The target is the RNA-binding protein KhpA from an Actinomycetota bacterium.

Target sequence: MSDEHATEMVARFARAMVEHPEEVSAVLGEDRGEPCVDLFVAEADRGQVIGRGGRGAHALRILLRAATGPRSAGGLGLRIVD

Starting nanobody, numbered sequentially along the chain: QVQLQESGGGLVQAGGSLRLSCAASGRTFSLKAMGWFRQAPGKEREFVATIILRNGITYYTDSVKGRFTISRDNAKNTVYLQMNSLKPDDTAVYYCAAARKPSGSIFSEEGYDYWGQGTQVTVSS

Predicted structure:
Amino acid sequence: MSDEHATEMVARFARAMVEHPEEVSAVLGEDRGEPCVDLFVAEADRGQVIGRGGRGAHALRILLRAATGPRSAGGLGLRIVD
Amino acid sequence: QVQLQESGGGLVQAGGSLRLSCAASGRTFSLKAMGWFRQAPGKEREFVATIILRNGITYYTDSVKGRFTISRDNAKNTVYLQMNSLKPDDTAVYYCAAARKPSGSIFSEEGYDYWGQGTQVTVSS
């Protein structure tokens, strides 16, 4: 799966988790030279996406690594932008 | 209401550098992102660079990566565009833009709520 398709997939999953799906968006960004998904959500929905103990965000990161396949750098990362 | 004022444009030789500034005034506490677009003669206005004000995350169009750097002051109400290794193709009116909400349209005009008047940058060969 391409990085662009994986970015769209994360946005779709995040929309299913939140009260304001119309405010969810994701873009392909870069963190310290490595590509990552930058996920935008409504401020009120950040807790739903991060989840208890960070479990929601962790699940999204696992999904990204599975969708983008093995990489020498460990797959496509995720940032929840506030 | 937010007002944006660009400065720092001008004429420069190819290979040269220029630093643009954009000062935001008014209800600046509501802003989440600020950035730059440009419009060359006969072309659509295009995304150049944006910075997320809270955490400093930056985005660039591919044609300026490695040459342009967007940054902000400590108060987060002024942003700068350092433009190095300028080319004639960089000639355009540069517009400052600001957004109250982050959105998936960060690379397009629709993602921004406020606009400056523009400042001309001309790069001669």

All structures here are computed, and every verdict on binding comes from a prediction of the interface, not from a measurement.

Round 1 makes the substitution Ser103Gly in the binder's CDR3, where serine only grazes the target's Ser25 and Phe40. Predicted binding is weaker, so the starting design remains the baseline. Glycine stays near both residues and the target's Glu23, but its flexibility may loosen the loop.

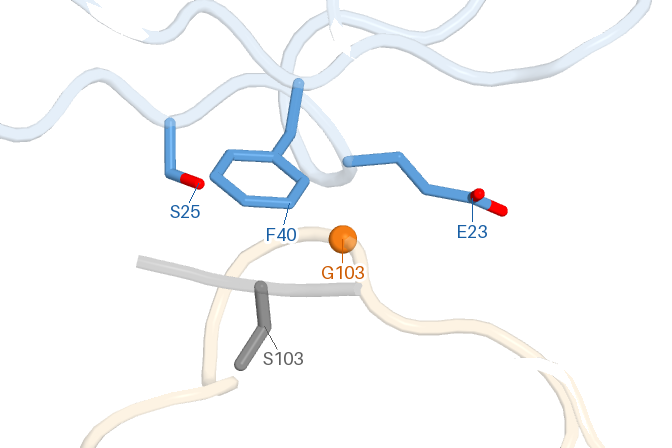
Ser103Gly near the target's Glu23, Ser25 and Phe40, with the old side chain in gray, the new in orange and target residues in blue. Throughout, dashed lines are the polar contacts of just the one model drawn; the description keeps to bonds found in a majority of the models.

Round 2 tries Ile57Tyr in CDR2, where isoleucine rests against the target's Arg79 and Val81. The modelled interface improves, and this becomes the baseline. Tyrosine keeps both partners, and the binder's Asn55 now meets the target's Asp82, hydrogen bonding to its backbone. A broad ring probably covers the valine and the arginine's long side chain better.

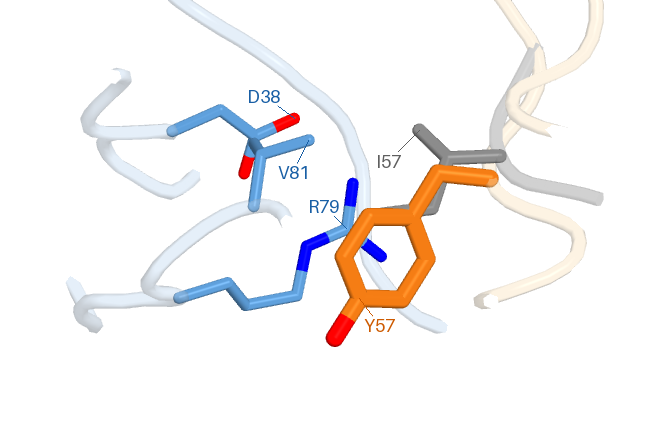
Ile57Tyr with the target's Asp38, Arg79 and Val81.

In round 3, Lys101Arg replaces a CDR3 lysine that forms a salt bridge with the target's Glu23. The variant comes out behind in the prediction and is dropped. Arginine hardly reaches Glu23, and the binder's Asn55 loses Asp82. Keeping the charge is apparently not enough when the geometry changes.

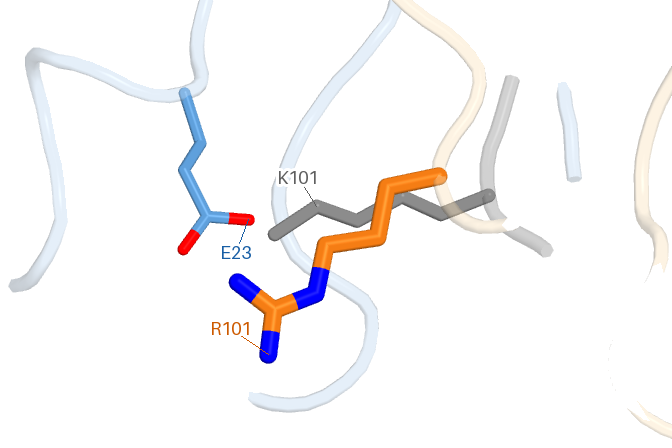
Lys101Arg with the target's Glu23.

Round 4 tests Ser103Phe at the serine lying beside the target's Ser25 and Phe40. It is a much poorer predicted binder and is discarded. No reliable binding mode emerges, suggesting that the loop cannot accommodate a ring here.

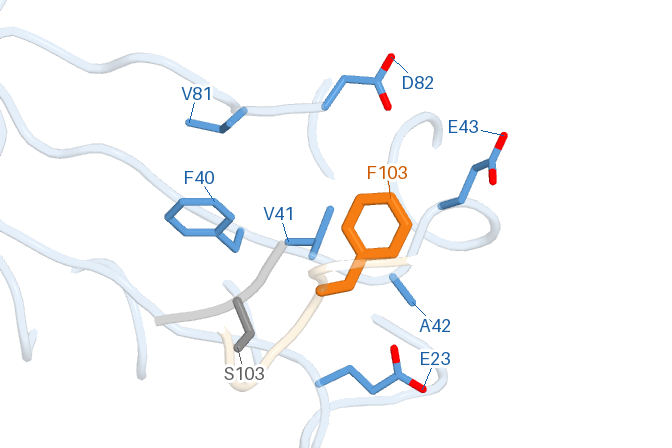
Ser103Phe with target residues including Glu23, Phe40, Glu43 and Val81.

Round 5 moves to CDR1 with Lys32His, at a lysine that brushes the target's Glu43. The modelled interface deteriorates, and the baseline stands. The binder shifts, leaving histidine just touching the target's Asp82. The binder's Tyr59, Pro102 and Ser103 gain contacts with Phe40, Glu43 and Glu23 respectively, but its Lys101 salt bridge and Asn55 contacts disappear. Losing a positive charge near acidic residues may be the cause.

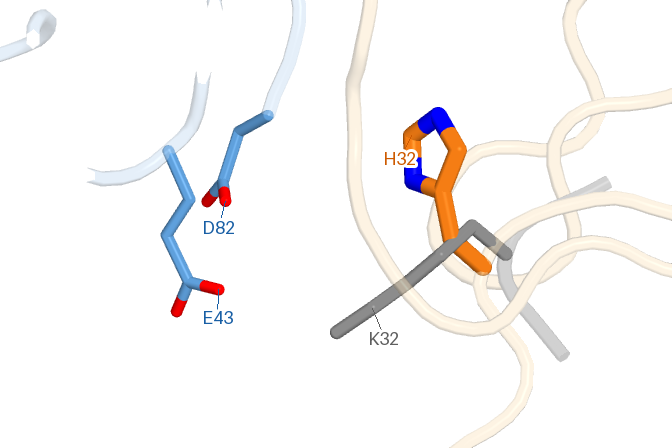
Lys32His with the target's Glu43 and Asp82.

Arg54Tyr, in round 6, alters a CDR2 arginine that lies against the target's Asp82 and forms a salt bridge with it. Predicted binding is far weaker, and arginine stays. The model cannot place the variant with confidence, plausibly because neutral tyrosine cannot replace the charge pairing.

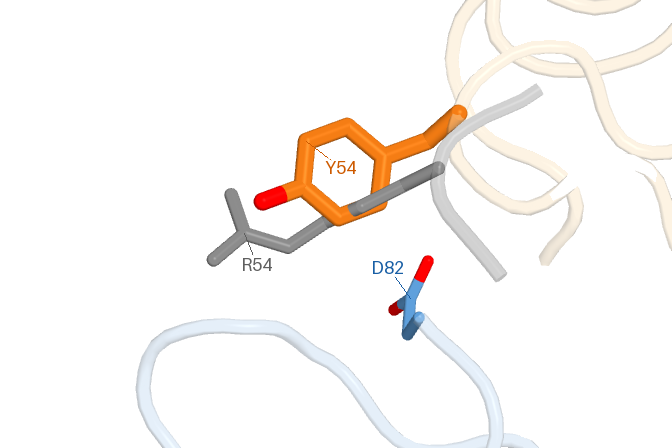
Arg54Tyr with the target's Asp82.

Round 7 introduces Tyr59Arg in CDR2, where tyrosine packs against the target's Val27 and Asp38 and hydrogen bonds to the latter. The variant falls far behind in the prediction and is set aside. It has no dependable pose. Although arginine could pair with aspartate, the site seems to need a rigid ring that supplies both packing and a hydroxyl.

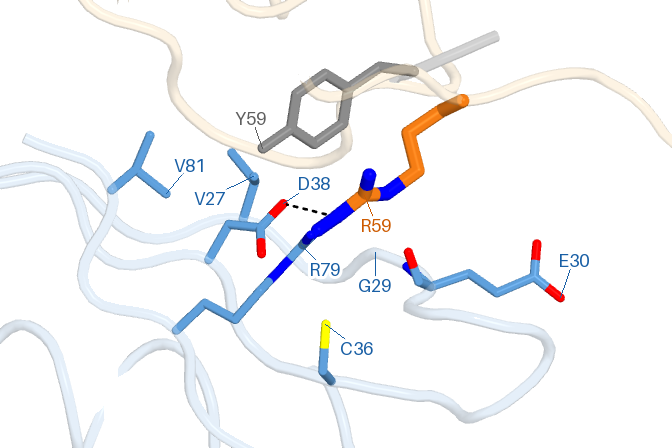
Tyr59Arg with target residues including Val27, Glu30 and Asp38.

Round 8 returns to the salt bridge partner of the target's Asp82 with Arg54His. The modelled interface deteriorates sharply, so the baseline is unchanged. Histidine still touches Asp82 and hydrogen bonds to it, but the binder's Asn55 loses that residue, and its Gly104 loses a backbone hydrogen bond to the target's Ser25. As with tyrosine, a largely uncharged ring seems an inadequate substitute for arginine.

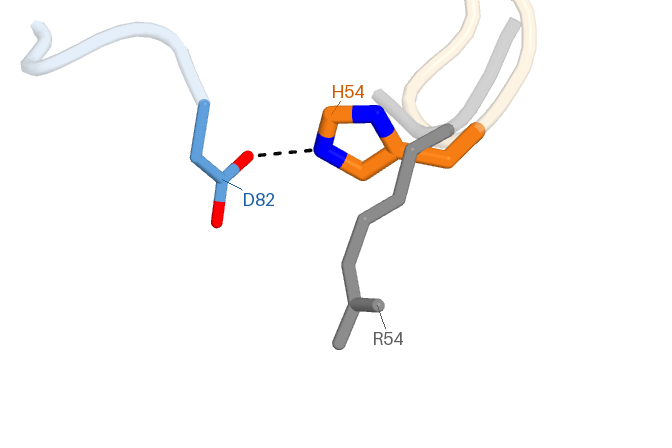
Arg54His with the target's Asp82.

In round 9, Ser103Met lengthens the side chain that skims the target's Ser25 and Phe40. This is a far poorer predicted binder and is not kept. No convincing complex forms. Together with glycine and phenylalanine, the result suggests that this position suits a small polar side chain.

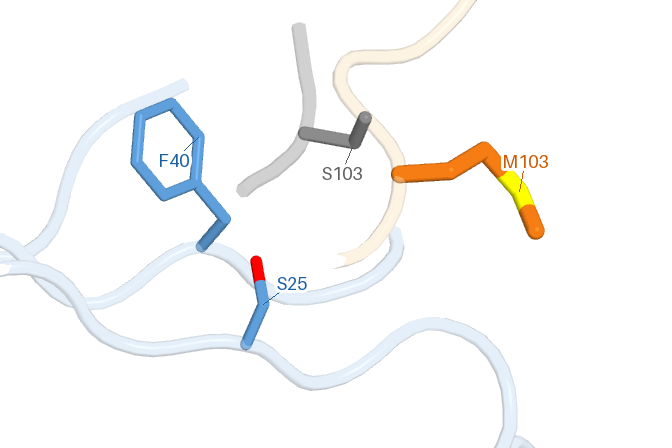
Ser103Met with the target's Ser25 and Phe40.

Round 10 combines Asn55Met + Tyr57Lys + Ser103Ile. The original residues respectively bond to the target's Asp82 backbone, cover Arg79 and Val81, and graze Ser25 and Phe40. Predicted binding is much weaker, and all three are rejected. The pose is too uncertain to yield contacts. A lost hydrogen bond, a positive charge beside Arg79 or bulk at the binder's position 103 could each contribute.

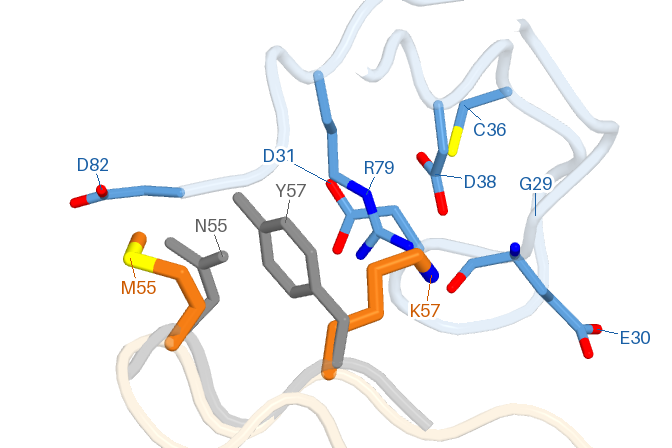
Tyr57Lys + Asn55Met laid onto the earlier design's pose, with target residues including Asp38, Arg79 and Asp82.

Round 11 tries Tyr57Gln alone, replacing the ring over the target's Arg79 and Val81. The variant comes out well behind in the prediction, and tyrosine is retained. In a shifted pose, glutamine makes only glancing contact with the target's Glu30, Asp38 and Arg79, while the binder's Asn55 contacts and Lys101 salt bridge vanish. The patch probably needs the nonpolar surface that isoleucine and tyrosine provide.

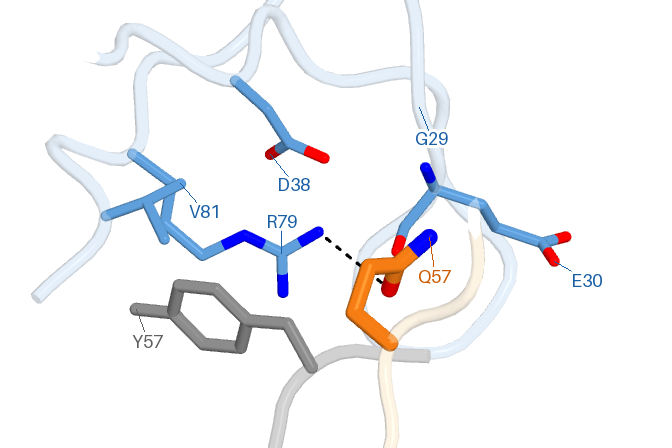
Tyr57Gln with target residues including Glu30, Asp38, Arg79 and Val81.

Round 12 makes Ile52Phe in CDR2, where isoleucine sits against the target's Val81. The modelled interface deteriorates greatly, leaving the baseline in place. No trustworthy pose is found. Both side chains are hydrophobic, so the ring's size or shape is the likely problem.

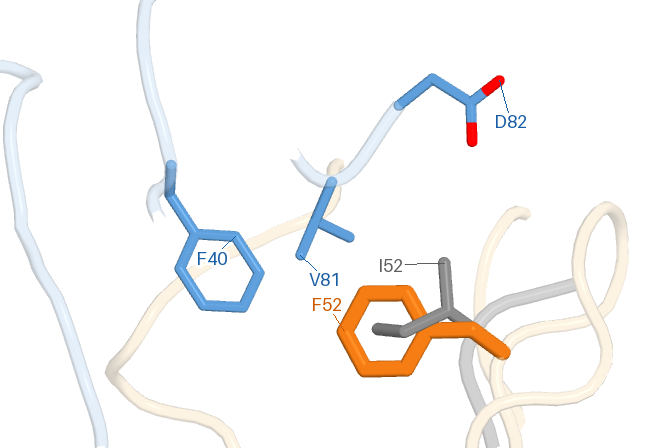
Ile52Phe with the target's Phe40, Val81 and Asp82.

In round 13, Pro102Leu changes a CDR3 proline that packs against the target's Phe40. Predicted binding is stronger, and the variant becomes the baseline. Leucine lies against the target's Val81 and Asp82, and its backbone hydrogen bonds to Arg46. The binder's Tyr57 and Ser103 gain hydrogen bonds to Arg79 and Glu23 respectively, and its Tyr59 reaches Phe40, although the Asn55 contacts and Lys101 salt bridge are lost. Removing proline's constraint may let the loop settle while adding hydrophobic reach.

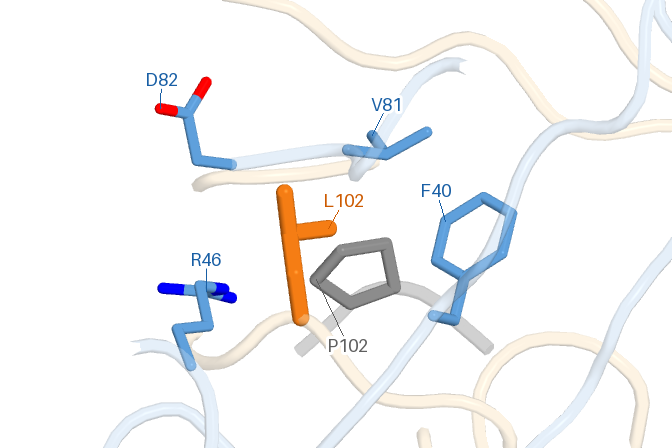
Pro102Leu with the target's Phe40, Arg46, Val81 and Asp82.

Round 14 repeats Lys101Arg, now that the lysine has no stable partner on the target. Predicted binding is essentially unchanged, and the baseline keeps lysine. Arginine finds no lasting contact either. Unlike in round 3, there is no salt bridge to lose, which probably explains the difference.

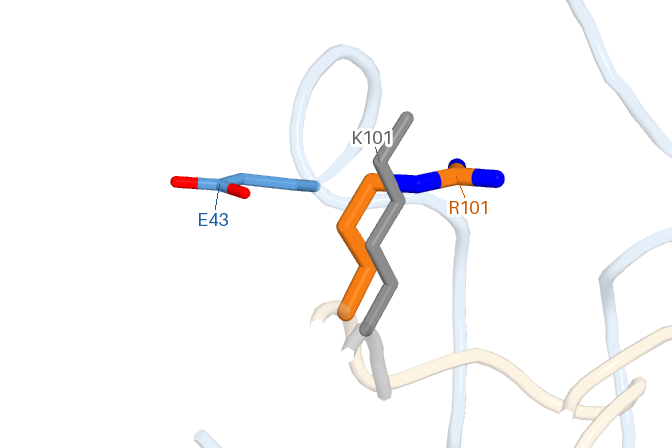
Lys101Arg with the target's Glu43.

Round 15 tests Arg54Lys + Tyr57Leu + Phe107His. In the baseline, the arginine pairs with the target's Asp82, the tyrosine bonds to Arg79 and covers it and Val81, and the CDR3 phenylalanine rests on Ser25, Val27 and Phe40. The combination is a much poorer predicted binder and is abandoned. The pose moves: lysine touches Asp82 without a salt bridge, leucine keeps only Val81, and histidine merely brushes the target's Leu28. The binder's Leu102 also loses Arg46 and Asp82. New packing by its Tyr59 and Ile106 apparently cannot compensate, though no single substitution can be blamed.

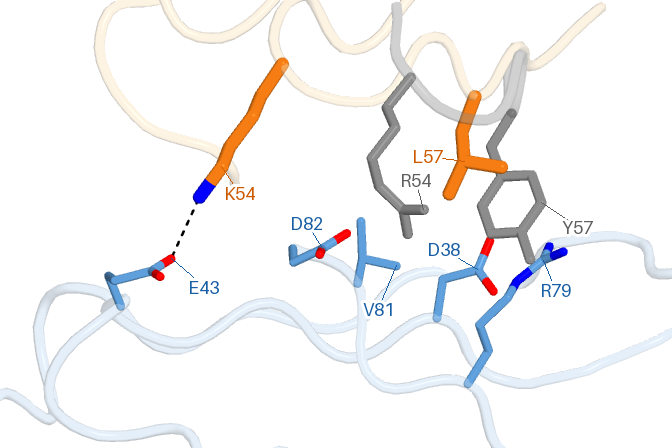
Tyr57Leu + Arg54Lys with the target's Asp38, Glu43, Arg79, Val81 and Asp82.

Round 16 brings together Ala33Leu + Lys101Arg + Gly104Glu. Neither the CDR1 alanine nor the lysine has a steady target contact, while the CDR3 glycine shares a backbone hydrogen bond with the target's Glu23. The variant comes out ahead in the prediction and becomes the baseline. The binder repositions, and Arg101 now forms a salt bridge with Glu23. Glu104 lightly touches the target's Ser25, Ala26 and Val27, while Leu33 has no persistent partner.

The binder's Arg54 adds a salt bridge to Glu43, its Tyr59 trades Phe40 for Gly29, and its Ile106 reaches Val27. The hydrogen bonds to the target's Arg79 and Arg46 are lost. Better charge pairing may explain the gain, but it belongs to the combination, since Lys101Arg alone does not help in either earlier test.

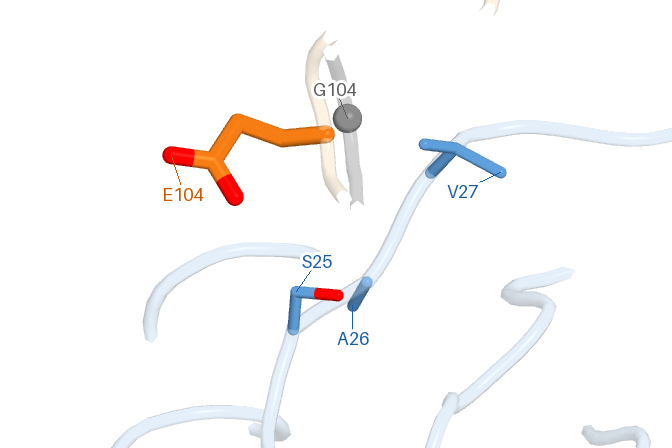
Gly104Glu with the target's Ser25, Ala26 and Val27, showing the old binder laid onto the new pose.

This design, carrying Ala33Leu + Ile57Tyr + Lys101Arg + Pro102Leu + Gly104Glu, is the best overall. It is a far better predicted binder than the start, with a confidently modelled interface.

Final sequence: QVQLQESGGGLVQAGGSLRLSCAASGRTFSLKLMGWFRQAPGKEREFVATIILRNGYTYYTDSVKGRFTISRDNAKNTVYLQMNSLKPDDTAVYYCAAARRLSESIFSEEGYDYWGQGTQVTVSS

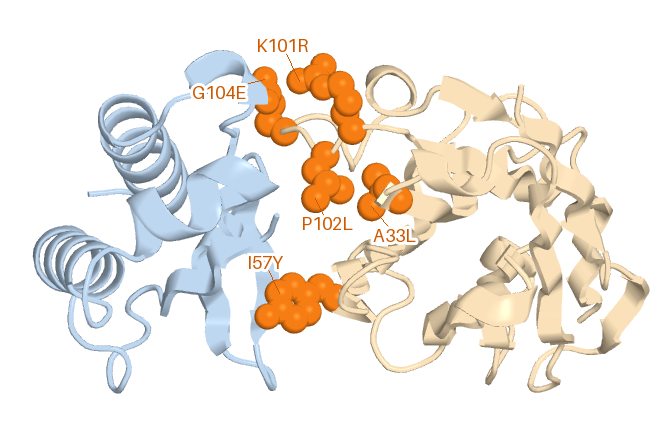
The whole final complex, with the target in pale blue, the binder in pale orange and side chains that differ from the start as orange spheres.

The predictions favor a binder that covers the hydrophobic face of the target's strands. In the final model, the binder's Ile52, Leu102 and Ile106 gather on the target's Phe40, with Ile52 also on Val81, and Ile106 and Phe107 on Val27. Tyrosine suits binder position 57, over the target's Arg79 and Val81, and position 59, over Val27 and Gly29 with a hydrogen bond to Asp38.

Around this face, the predictions favor positive side chains that reach the target's acidic residues. The binder's Arg54 pairs with Glu43 and Asp82, its Arg101 with Glu23 (a benefit seen only in combination), and its framework Lys65 with Glu30.

On the binder, the predictions argue against phenylalanine at 52, histidine at 32, neutral rings at 54, flexible polar replacements for either tyrosine, and either glycine or bulky hydrophobic residues in place of Ser103.